Mutations in an antibody Fv against a Halonotius PadR regulator

The target was a PadR family transcriptional regulator from Halonotius: MNDLSAFQRDLLFVVVSLDDPYGLGIKSELEAYQDREINPGQLYPNLNELAERGYLDKQQQDKRTNRYVPTEKTRRELATRRQWEAERLDEQTPEAIAQ

The starting Fv, numbered sequentially along each chain, was: VH: QVQLVQSGAEVKKPGASVKVSCKASGYSIVAYKTNWMRQAPGQGLEWMGWIFLARGASTYADKFQGRVTFTLDTSISTAYMELSRLRSDDTAVYYCARLTKKHPERNYWGQGTLVTVSS VL: DVVMTQSPLSLPVTLGQPASISCRSSQSLLDSNGNTRLHWYLQKPGQSPQLLIYLVSNRASGVPDRFSGSGSGTDFTLKISRVEAEDVGVYYCMQNLQEPYTFGQGTKLEIK

Predicted complex (target, then binder):
Amino acid sequence: MNDLSAFQRDLLFVVVSLDDPYGLGIKSELEAYQDREINPGQLYPNLNELAERGYLDKQQQDKRTNRYVPTEKTRRELATRRQWEAERLDEQTPEAIAQ
Amino acid sequence: QVQLVQSGAEVKKPGASVKVSCKASGYSIVAYKTNWMRQAPGQGLEWMGWIFLARGASTYADKFQGRVTFTLDTSISTAYMELSRLRSDDTAVYYCARLTKKHPERNYWGQGTLVTVSS
Amino acid sequence: DVVMTQSPLSLPVTLGQPASISCRSSQSLLDSNGNTRLHWYLQKPGQSPQLLIYLVSNRASGVPDRFSGSGSGTDFTLKISRVEAEDVGVYYCMQNLQEPYTFGQGTKLEIK
């Protein structure tokens, strides 16, 4: 995970939070978080790179639609990162802060 | 905060149509299904279906197939349910909801919209 | 369709006494991930439904510990250990294992 850009790390958190992580949904959720438009030309290459690096399993749903399913590697590394963040925030949980 | 705010009560005649709005805040209506339910006076809850723009799909319960249409206007974060050829037994409170399977504890409902169909 | 059947449909209870509501599904609600997709809602008078219990036995945020859920397979129970005035309303079980999502008929809890 330390090999990823800030954009790619945000993408992983968005993907894990979705029931059905399709590109349009990932884009829309990340735009809401960052309060900006996200170019498909930035989004899809980064999703594909995350898949190549073993963070996502890219599954073709139909001819026009792919799902980006988080792998066990992603779940483990995000959990480790969340613990690291909690320790830096004086043991506050991200849920407590986000609320 | 996640919030769903619906349009106000409506009175319609049999044969007319009604369009109920559901404005979402605190999340993307593209990324999640918007479910619709209704509840006739003194009766239980009935699921009508959902719309899911990220998949480009909608599902309608068989009872409503051909009479109900779900749409979204993403520019104003608003979902719509339109029910046509209204009958008196369509009198109900209509709810929109975000119901997720992955995090079922994150369950959000609109306040409801009373639609009265009177002859 | 999965049929959800509640009993009783009317439940008058003395304040401070326990209450129990049964819900039966026409088929197992166990999903492929090992979760049982059965939820309980409370609809207080004049309000929209509010999530009470999710996945059989987990209390939603802010729900008092006098509420508990149990069950497996097709048979489920909601219990209130000591009924309070704020518990008045209609209780629904709901399944979202498969579409159409279906609700029980509702159990109206009243203080007698």
């Amino acid at each position: 995970m330390n090999d990823l850009s800030a954009f790619q790390r945000d993408l992983l958190f968005v993907v894990v939070s979705l029931d059905d992580p399709y590109g349009l949904g990932i884009k829309s959720e990340l735009e809401a978080y960052q309060d900006r438009e996200i170019n498909p030309g930035q989004l899809y290459p980064n999703l594909n790179e995350l898949a190549e690096r073993g963070y996502l399993d890219k599954q073709q749903q139909d001819k026009r639609t792919n799902r980006y399913v988080p792998t066990e590697k992603t779940r483990r590394e995000l959990a480790t990162r969340r613990q690291w963040e909690a320790e830096r925030l004086d043991e506050q949980t991200p849920e407590a802060i986000a609320q | 905060q996640v919030q769903l705010v619906q349009s106000g009560a409506e009175v319609k005649k049999p044969g007319a149509s009604v369009k109920v709005s559901c404005k979402a805040s605190g999340y993307s209506i593209v990324a999640y299904k918007t479910n619709w339910m209704r509840q006739a006076p003194g009766q239980g809850l009935e699921w009508m279906g959902w719309i899911f723009l990220a998949r480009g799909a909608s599902t309608y319960a068989d009872k409503f197939q051909g009479r109900v249409t779900f749409t979204l206007d993403t520019s104003i974060s608003t979902a719509y349910m339109e029910l046509s050829r209204l009958r008196s037994d369509d009198t109900a409170v209509y709810y929109c909801a975000r119901l997720t399977k992955k995090h079922p504890e994150r369950n959000y409902w609109g306040q409801g919209t009373l639609v009265t169909v009177s002859s | 369709d999965v049929v959800m059947t509640q009993s009783p449909l009317s439940l008058p209870v003395t304040l401070g006494q326990p209450a129990s509501i049964s819900c039966r599904s026409s088929q197992s609600l166990l999903d492929s991930n090992g979760n049982t997709r059965l939820h309980w809602y409370l609809q207080k008078p004049g309000q929209s439904p509010q999530l009470l219990i999710y996945l059989v036995s987990n209390r939603a945020s802010g729900v008092p510990d006098r509420f508990s859920g149990s069950g497996s397979g097709t048979d489920f129970t909601l219990k209130i250990s000591r009924v309070e005035a704020e518990d008045v309303g209609v209780y629904y079980c709901m399944q979202n294992l498969q579409e159409p999502y279906t609700f029980g008929q509702g159990t109206k809890l009243e203080i007698k």

All structures and changes in binding were computed, not measured.

The first variant, VH H103→L, left predicted binding essentially unchanged. In CDR-H3, the histidine had only grazed target S17 and D19, and leucine grazed S17 alone, while VH Y32 gained packing against target E29. The imidazole seemed to contribute little here. The starting Fv remained the working design.

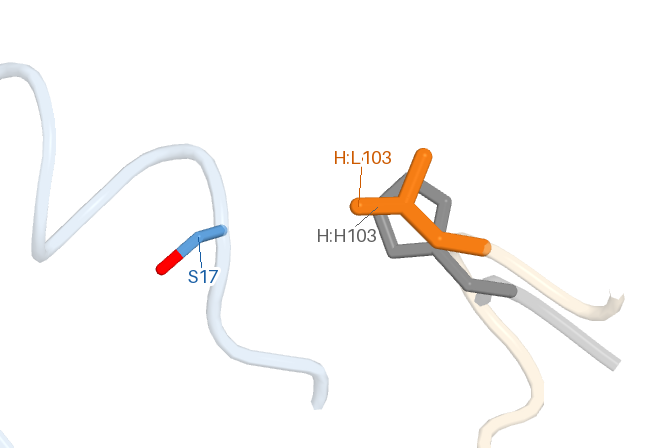
VH H103→L beside target S17, with the old side chain in gray, the new one in orange and the target in blue. Here and below, any dashes link polar atoms that lie close in one sampled model; the text follows the consensus of the predictions, so the two can differ.

VH S28→N, in CDR-H1, was predicted to weaken binding. The serine had hydrogen-bonded to target S28, packed against target S28 and E29, and made a backbone hydrogen bond to E29. The variant could not be placed reliably on the target. Asparagine is also polar, but its longer side chain may not fit where a short hydroxyl did.

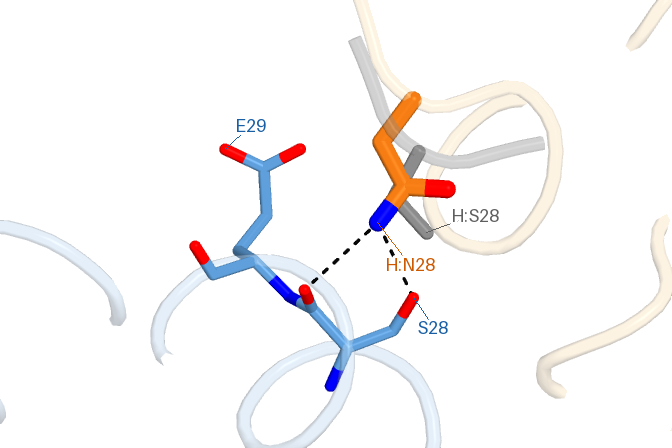
VH S28→N with target S28 and E29.

A large predicted loss followed VH V30→F. This CDR-H1 valine had rested against L24 and S28 on a target helix, and no dependable complex emerged with phenylalanine. The ring kept the position hydrophobic but probably needed more room than the helix allowed.

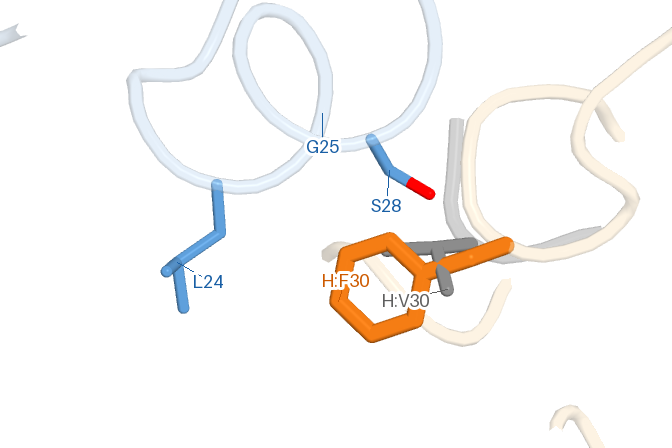
VH V30→F with target L24, G25 and S28.

VH S28→Y was far inferior by the score. Its binding geometry was too uncertain to show what became of the serine's hydrogen bonds to target S28 and E29. Together with the asparagine result, this suggested a size limit, since the bulkier replacement fared worse.

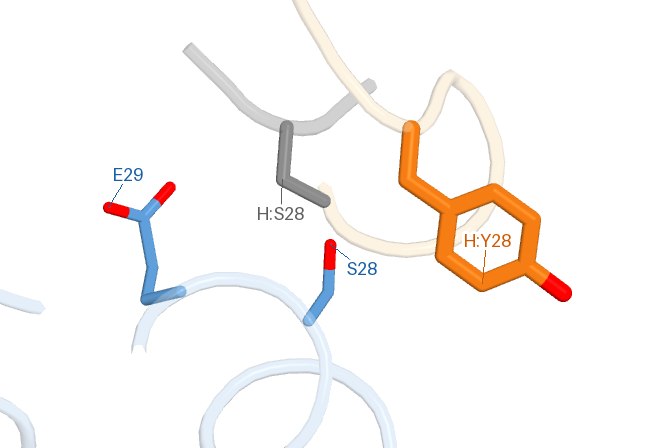
VH S28→Y with target S28 and E29.

With VH K33→N, in CDR-H1, the Fv was predicted to bind much more weakly. The lysine had made only marginal contact with target D20, and the variant had no trustworthy placement, so contacts alone did not explain the size of the loss. Removing a positive charge near the aspartate was one possible cause.

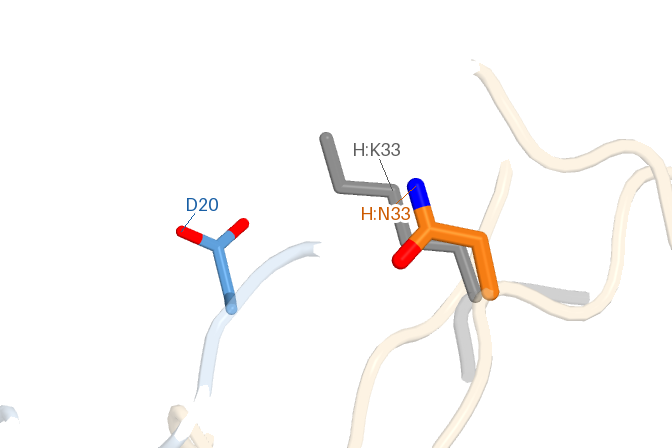
VH K33→N with target D20.

VH A31→R and Y32→L together sharply reduced predicted binding. The alanine had lain against target G25 and E29, and the tyrosine against target L18. No convincing complex was obtained for the pair. Arginine may have crowded the helix, where glycine lets a small residue come close, or leucine may have been a poor substitute for the aromatic ring. Neither mutation was tested alone.

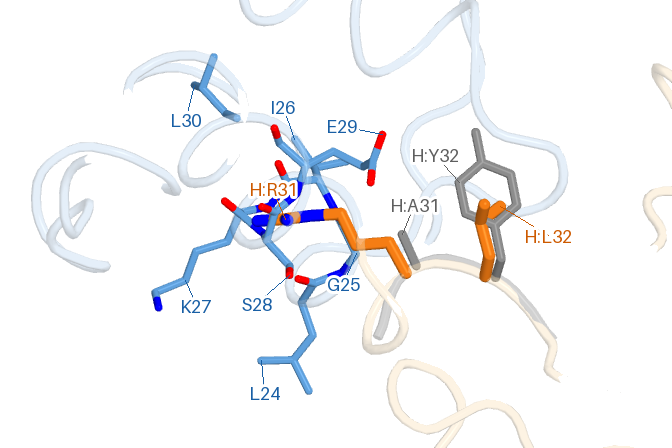
VH A31→R and Y32→L, laid onto the earlier design's pose, with target residues L24 through L30.

Predicted binding was about the same after VH F52→S, in CDR-H2. Phenylalanine had packed against target D20 and Y22, whereas serine scarcely reached D20. New packing appeared elsewhere, between VH Y32 and target E29, VH L53 and target L24, and VH R55 and target D20, and may have offset the missing ring. The working design was still the starting Fv.

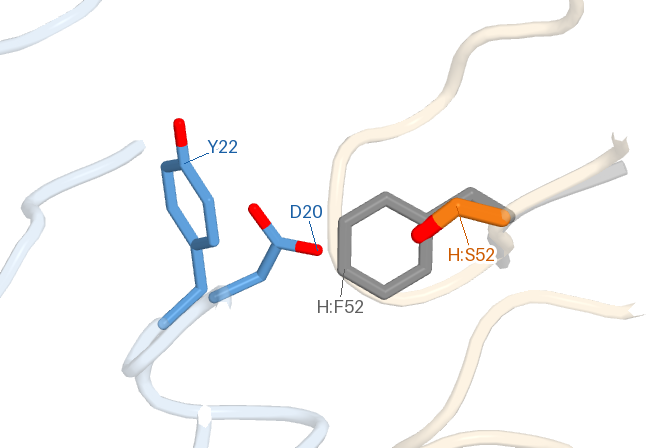
VH F52→S with target D20 and Y22.

The combination of VH R55→E and T100→S was predicted to strengthen binding. In CDR-H2, arginine had leaned on target Y22, while glutamate only brushed target Q61. In CDR-H3, threonine's packing against target D19 gave way to a serine hydrogen bond, a natural pairing of hydroxyl and carboxylate.

CDR-H1 adjusted too. VH V30 gained a backbone hydrogen bond to target Y22 but lost its packing with target S28. VH Y32 gained packing and a hydrogen bond with target E29, while VH S28 lost its backbone bond to that glutamate. The new bond to D19 was a plausible contributor, although neither mutation could be credited separately. Both were carried into the working design.

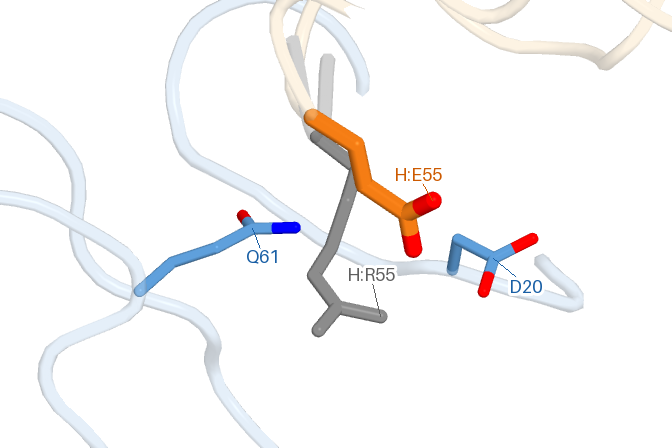
VH R55→E with target D20 and Q61, the old binder laid onto the new pose.

VL N96→D made no appreciable difference to predicted binding. Neither residue at this CDR-L3 position held a consistent contact with the target, so the added negative charge probably lay too far away to matter. It was not kept.

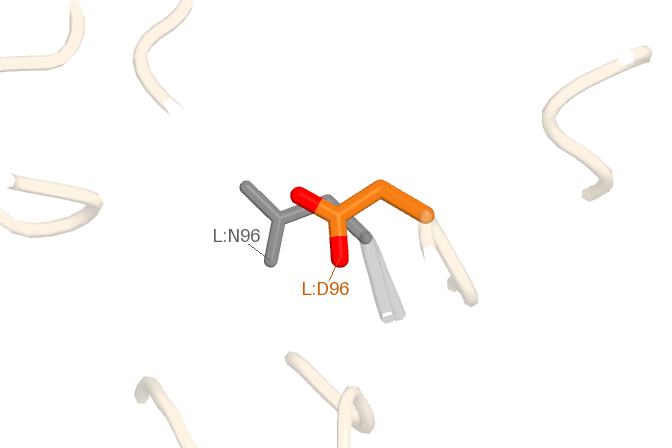
VL N96→D, with no target residue near enough to draw.

VH S58→T was level with the working design by the score. Both serine and threonine at this CDR-H2 position lacked any lasting target contact, apparently leaving the extra methyl group nothing to pack against. Serine stayed.

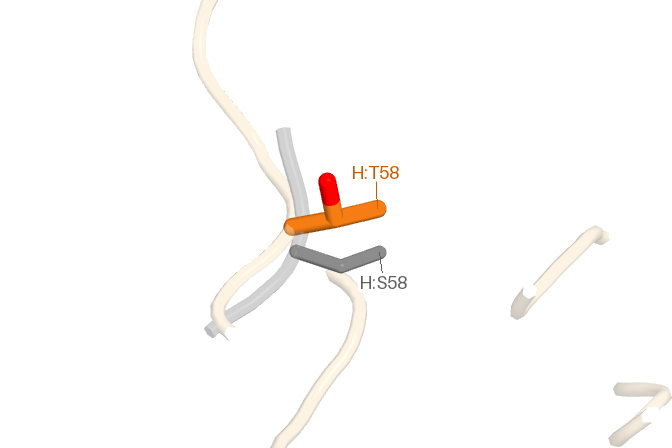
VH S58→T, with no target residue within drawing range.

Pairing VH V30→I with E55→K left predicted binding roughly unchanged. Isoleucine kept the contact with target L24 and reached target S28, but lost valine's backbone hydrogen bond to target Y22. Lysine lay against Y22 in place of glutamate's faint contact with target Q61.

VH S28 recovered its backbone bond to target E29. However, the hydrogen bond from VH Y32 to E29 disappeared, as did a salt bridge from VH K33 to target D20 and the backbone bond from VH K101 to target D19. Added packing may have balanced the lost polar contacts. Neither mutation was adopted.

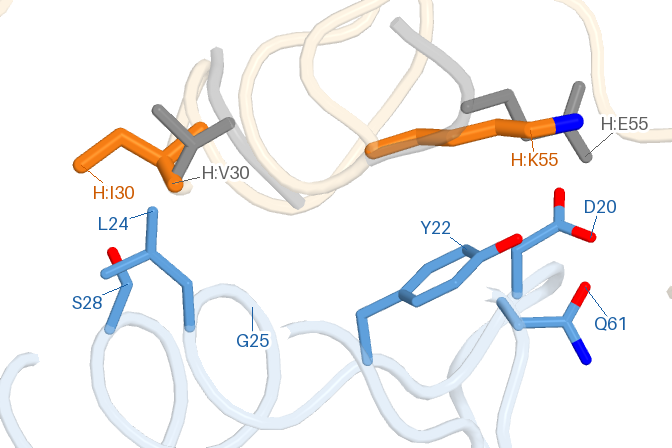
VH V30→I and E55→K with target D20, Y22, L24, G25, S28 and Q61.

VH L53→F, in CDR-H2, produced neither a clear predicted gain nor a loss. Leucine had skimmed target Y22 and L24, and the larger ring packed against both. Meanwhile, VH H103 lost a hydrogen bond to the backbone of target S17, which may have cancelled the benefit of fuller hydrophobic contact. Leucine was retained.

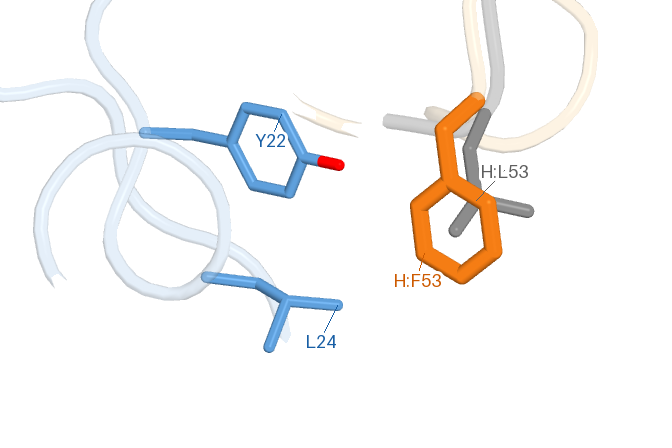
VH L53→F with target Y22 and L24.

VH K33→H was predicted to weaken binding greatly. In the working design, lysine formed a salt bridge with target D20, and with histidine the complex could not be modelled reliably. Histidine is shorter and mostly uncharged at neutral pH. Like the earlier asparagine, it pointed to a need for lysine's reach and positive charge.

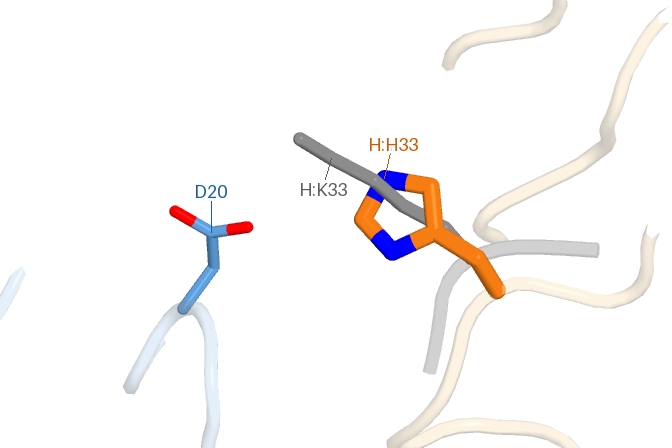
VH K33→H with target D20.

Predicted binding fell steeply with VH K102→R and R106→P, both in CDR-H3. The lysine had hydrogen-bonded to the backbone of target L18, packed against L18 and D19, and made a backbone hydrogen bond to D19. VH R106 had only a glancing contact with target S17. The variant gave no credible bound structure. The broader guanidinium group might have fitted poorly, or proline might have distorted the loop, but the two effects could not be separated.

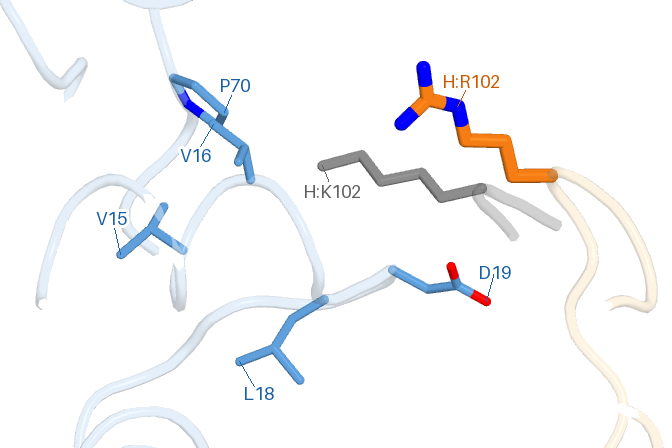
VH K102→R, laid onto the earlier design's pose, with target V15, V16, L18, D19 and P70.

The variant carrying VH F52→S and L53→K was far inferior by the score. Phenylalanine had covered target D20 and Y22, with leucine at the edge of target Y22 and L24, and the positions of their replacements were uncertain. Serine 52 had been tolerated earlier, when VH L53 gained packing against L24, so a charged lysine may have removed that hydrophobic support. This remained tentative, because the working design had since changed and lysine was never tried alone.

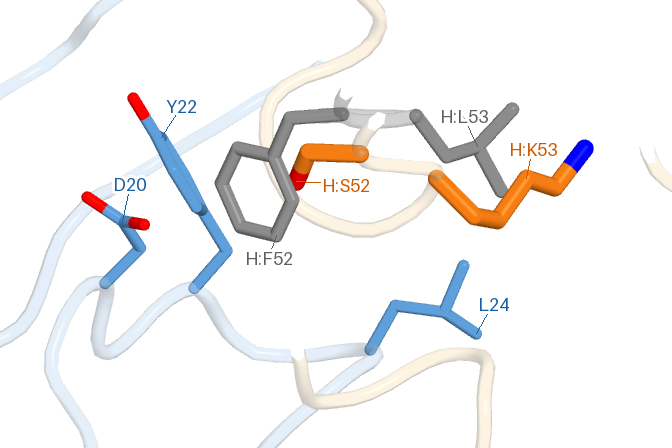
VH F52→S and L53→K with target D20, Y22 and L24.

With VH F52→I, the Fv was predicted to bind much more tightly. Isoleucine packed against target D20 and Y22, as phenylalanine had, but the binder shifted on the target. VH K33 gained packing with D20, and VH L53 settled against target Y22 and L24. The backbone bond from VH V30 to Y22 was lost, along with packing of VH A54 against Y22 and VH H103 against target S17.

A compact, branched side chain may have let its neighbours seat better while preserving packing that serine could not supply, although the contacts did not fully explain so large a gain. The mutation joined the working design.

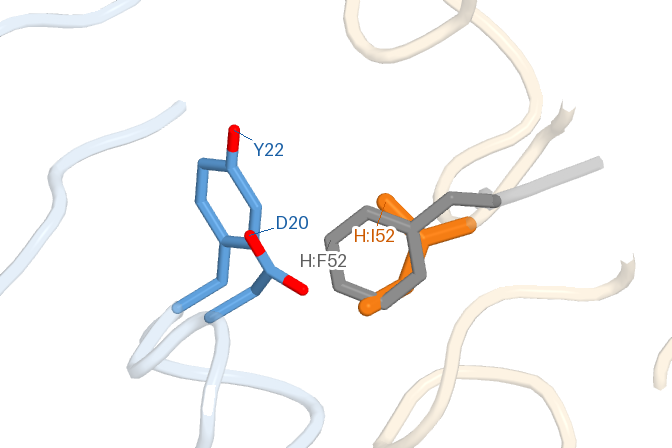
VH F52→I with target D20 and Y22.

The best design overall carried VH F52→I, R55→E and T100→S. It was predicted to bind far more tightly than the starting Fv, with moderate confidence in the modelled interface.

Its sequence was: VH: QVQLVQSGAEVKKPGASVKVSCKASGYSIVAYKTNWMRQAPGQGLEWMGWIILAEGASTYADKFQGRVTFTLDTSISTAYMELSRLRSDDTAVYYCARLSKKHPERNYWGQGTLVTVSS VL: DVVMTQSPLSLPVTLGQPASISCRSSQSLLDSNGNTRLHWYLQKPGQSPQLLIYLVSNRASGVPDRFSGSGSGTDFTLKISRVEAEDVGVYYCMQNLQEPYTFGQGTKLEIK

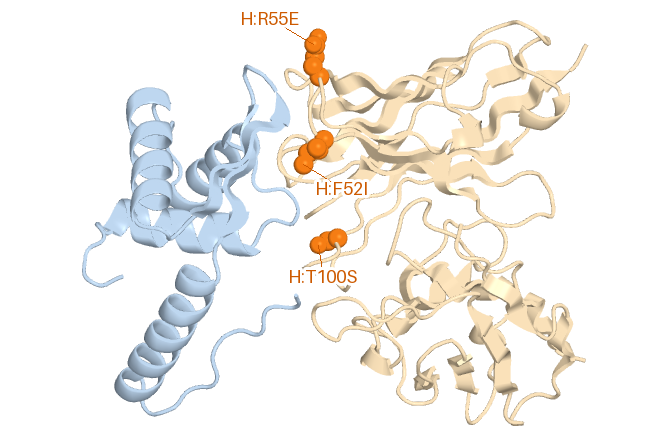
The whole final complex, with the target in pale blue, the binder in pale orange and the side chains that differ from the start as orange spheres.

The predictions favored a binder that met target D19 and D20 with polar partners from VH. In the final model, VH K33 formed a salt bridge with D20, while D19 was hydrogen-bonded by VH S100 and the backbones of VH K101 and K102. VH K102 and H103 also bonded to the target backbone at V16 and S17, respectively. Along the target helix spanning L24 to E29, the favored design kept small or compact residues at VH S28, V30 and A31, with VH Y32 packing against target L18 and hydrogen-bonding to E29.

Around target Y22 and L24, the predictions favored hydrophobic side chains, with isoleucine the best of those tried at VH 52 and leucine or phenylalanine acceptable at VH 53. VH E55 ended in a salt bridge with target R64, though its own contribution was never isolated. Changes at VH 58 and VL 96, away from the contacts, offered no predicted gain. The predictions argued against enlarging VH S28, placing an aromatic ring at VH 30 or giving up the lysine at VH 33. They also disfavored, as pairs, VH A31→R with Y32→L, F52→S with L53→K, and K102→R with R106→P.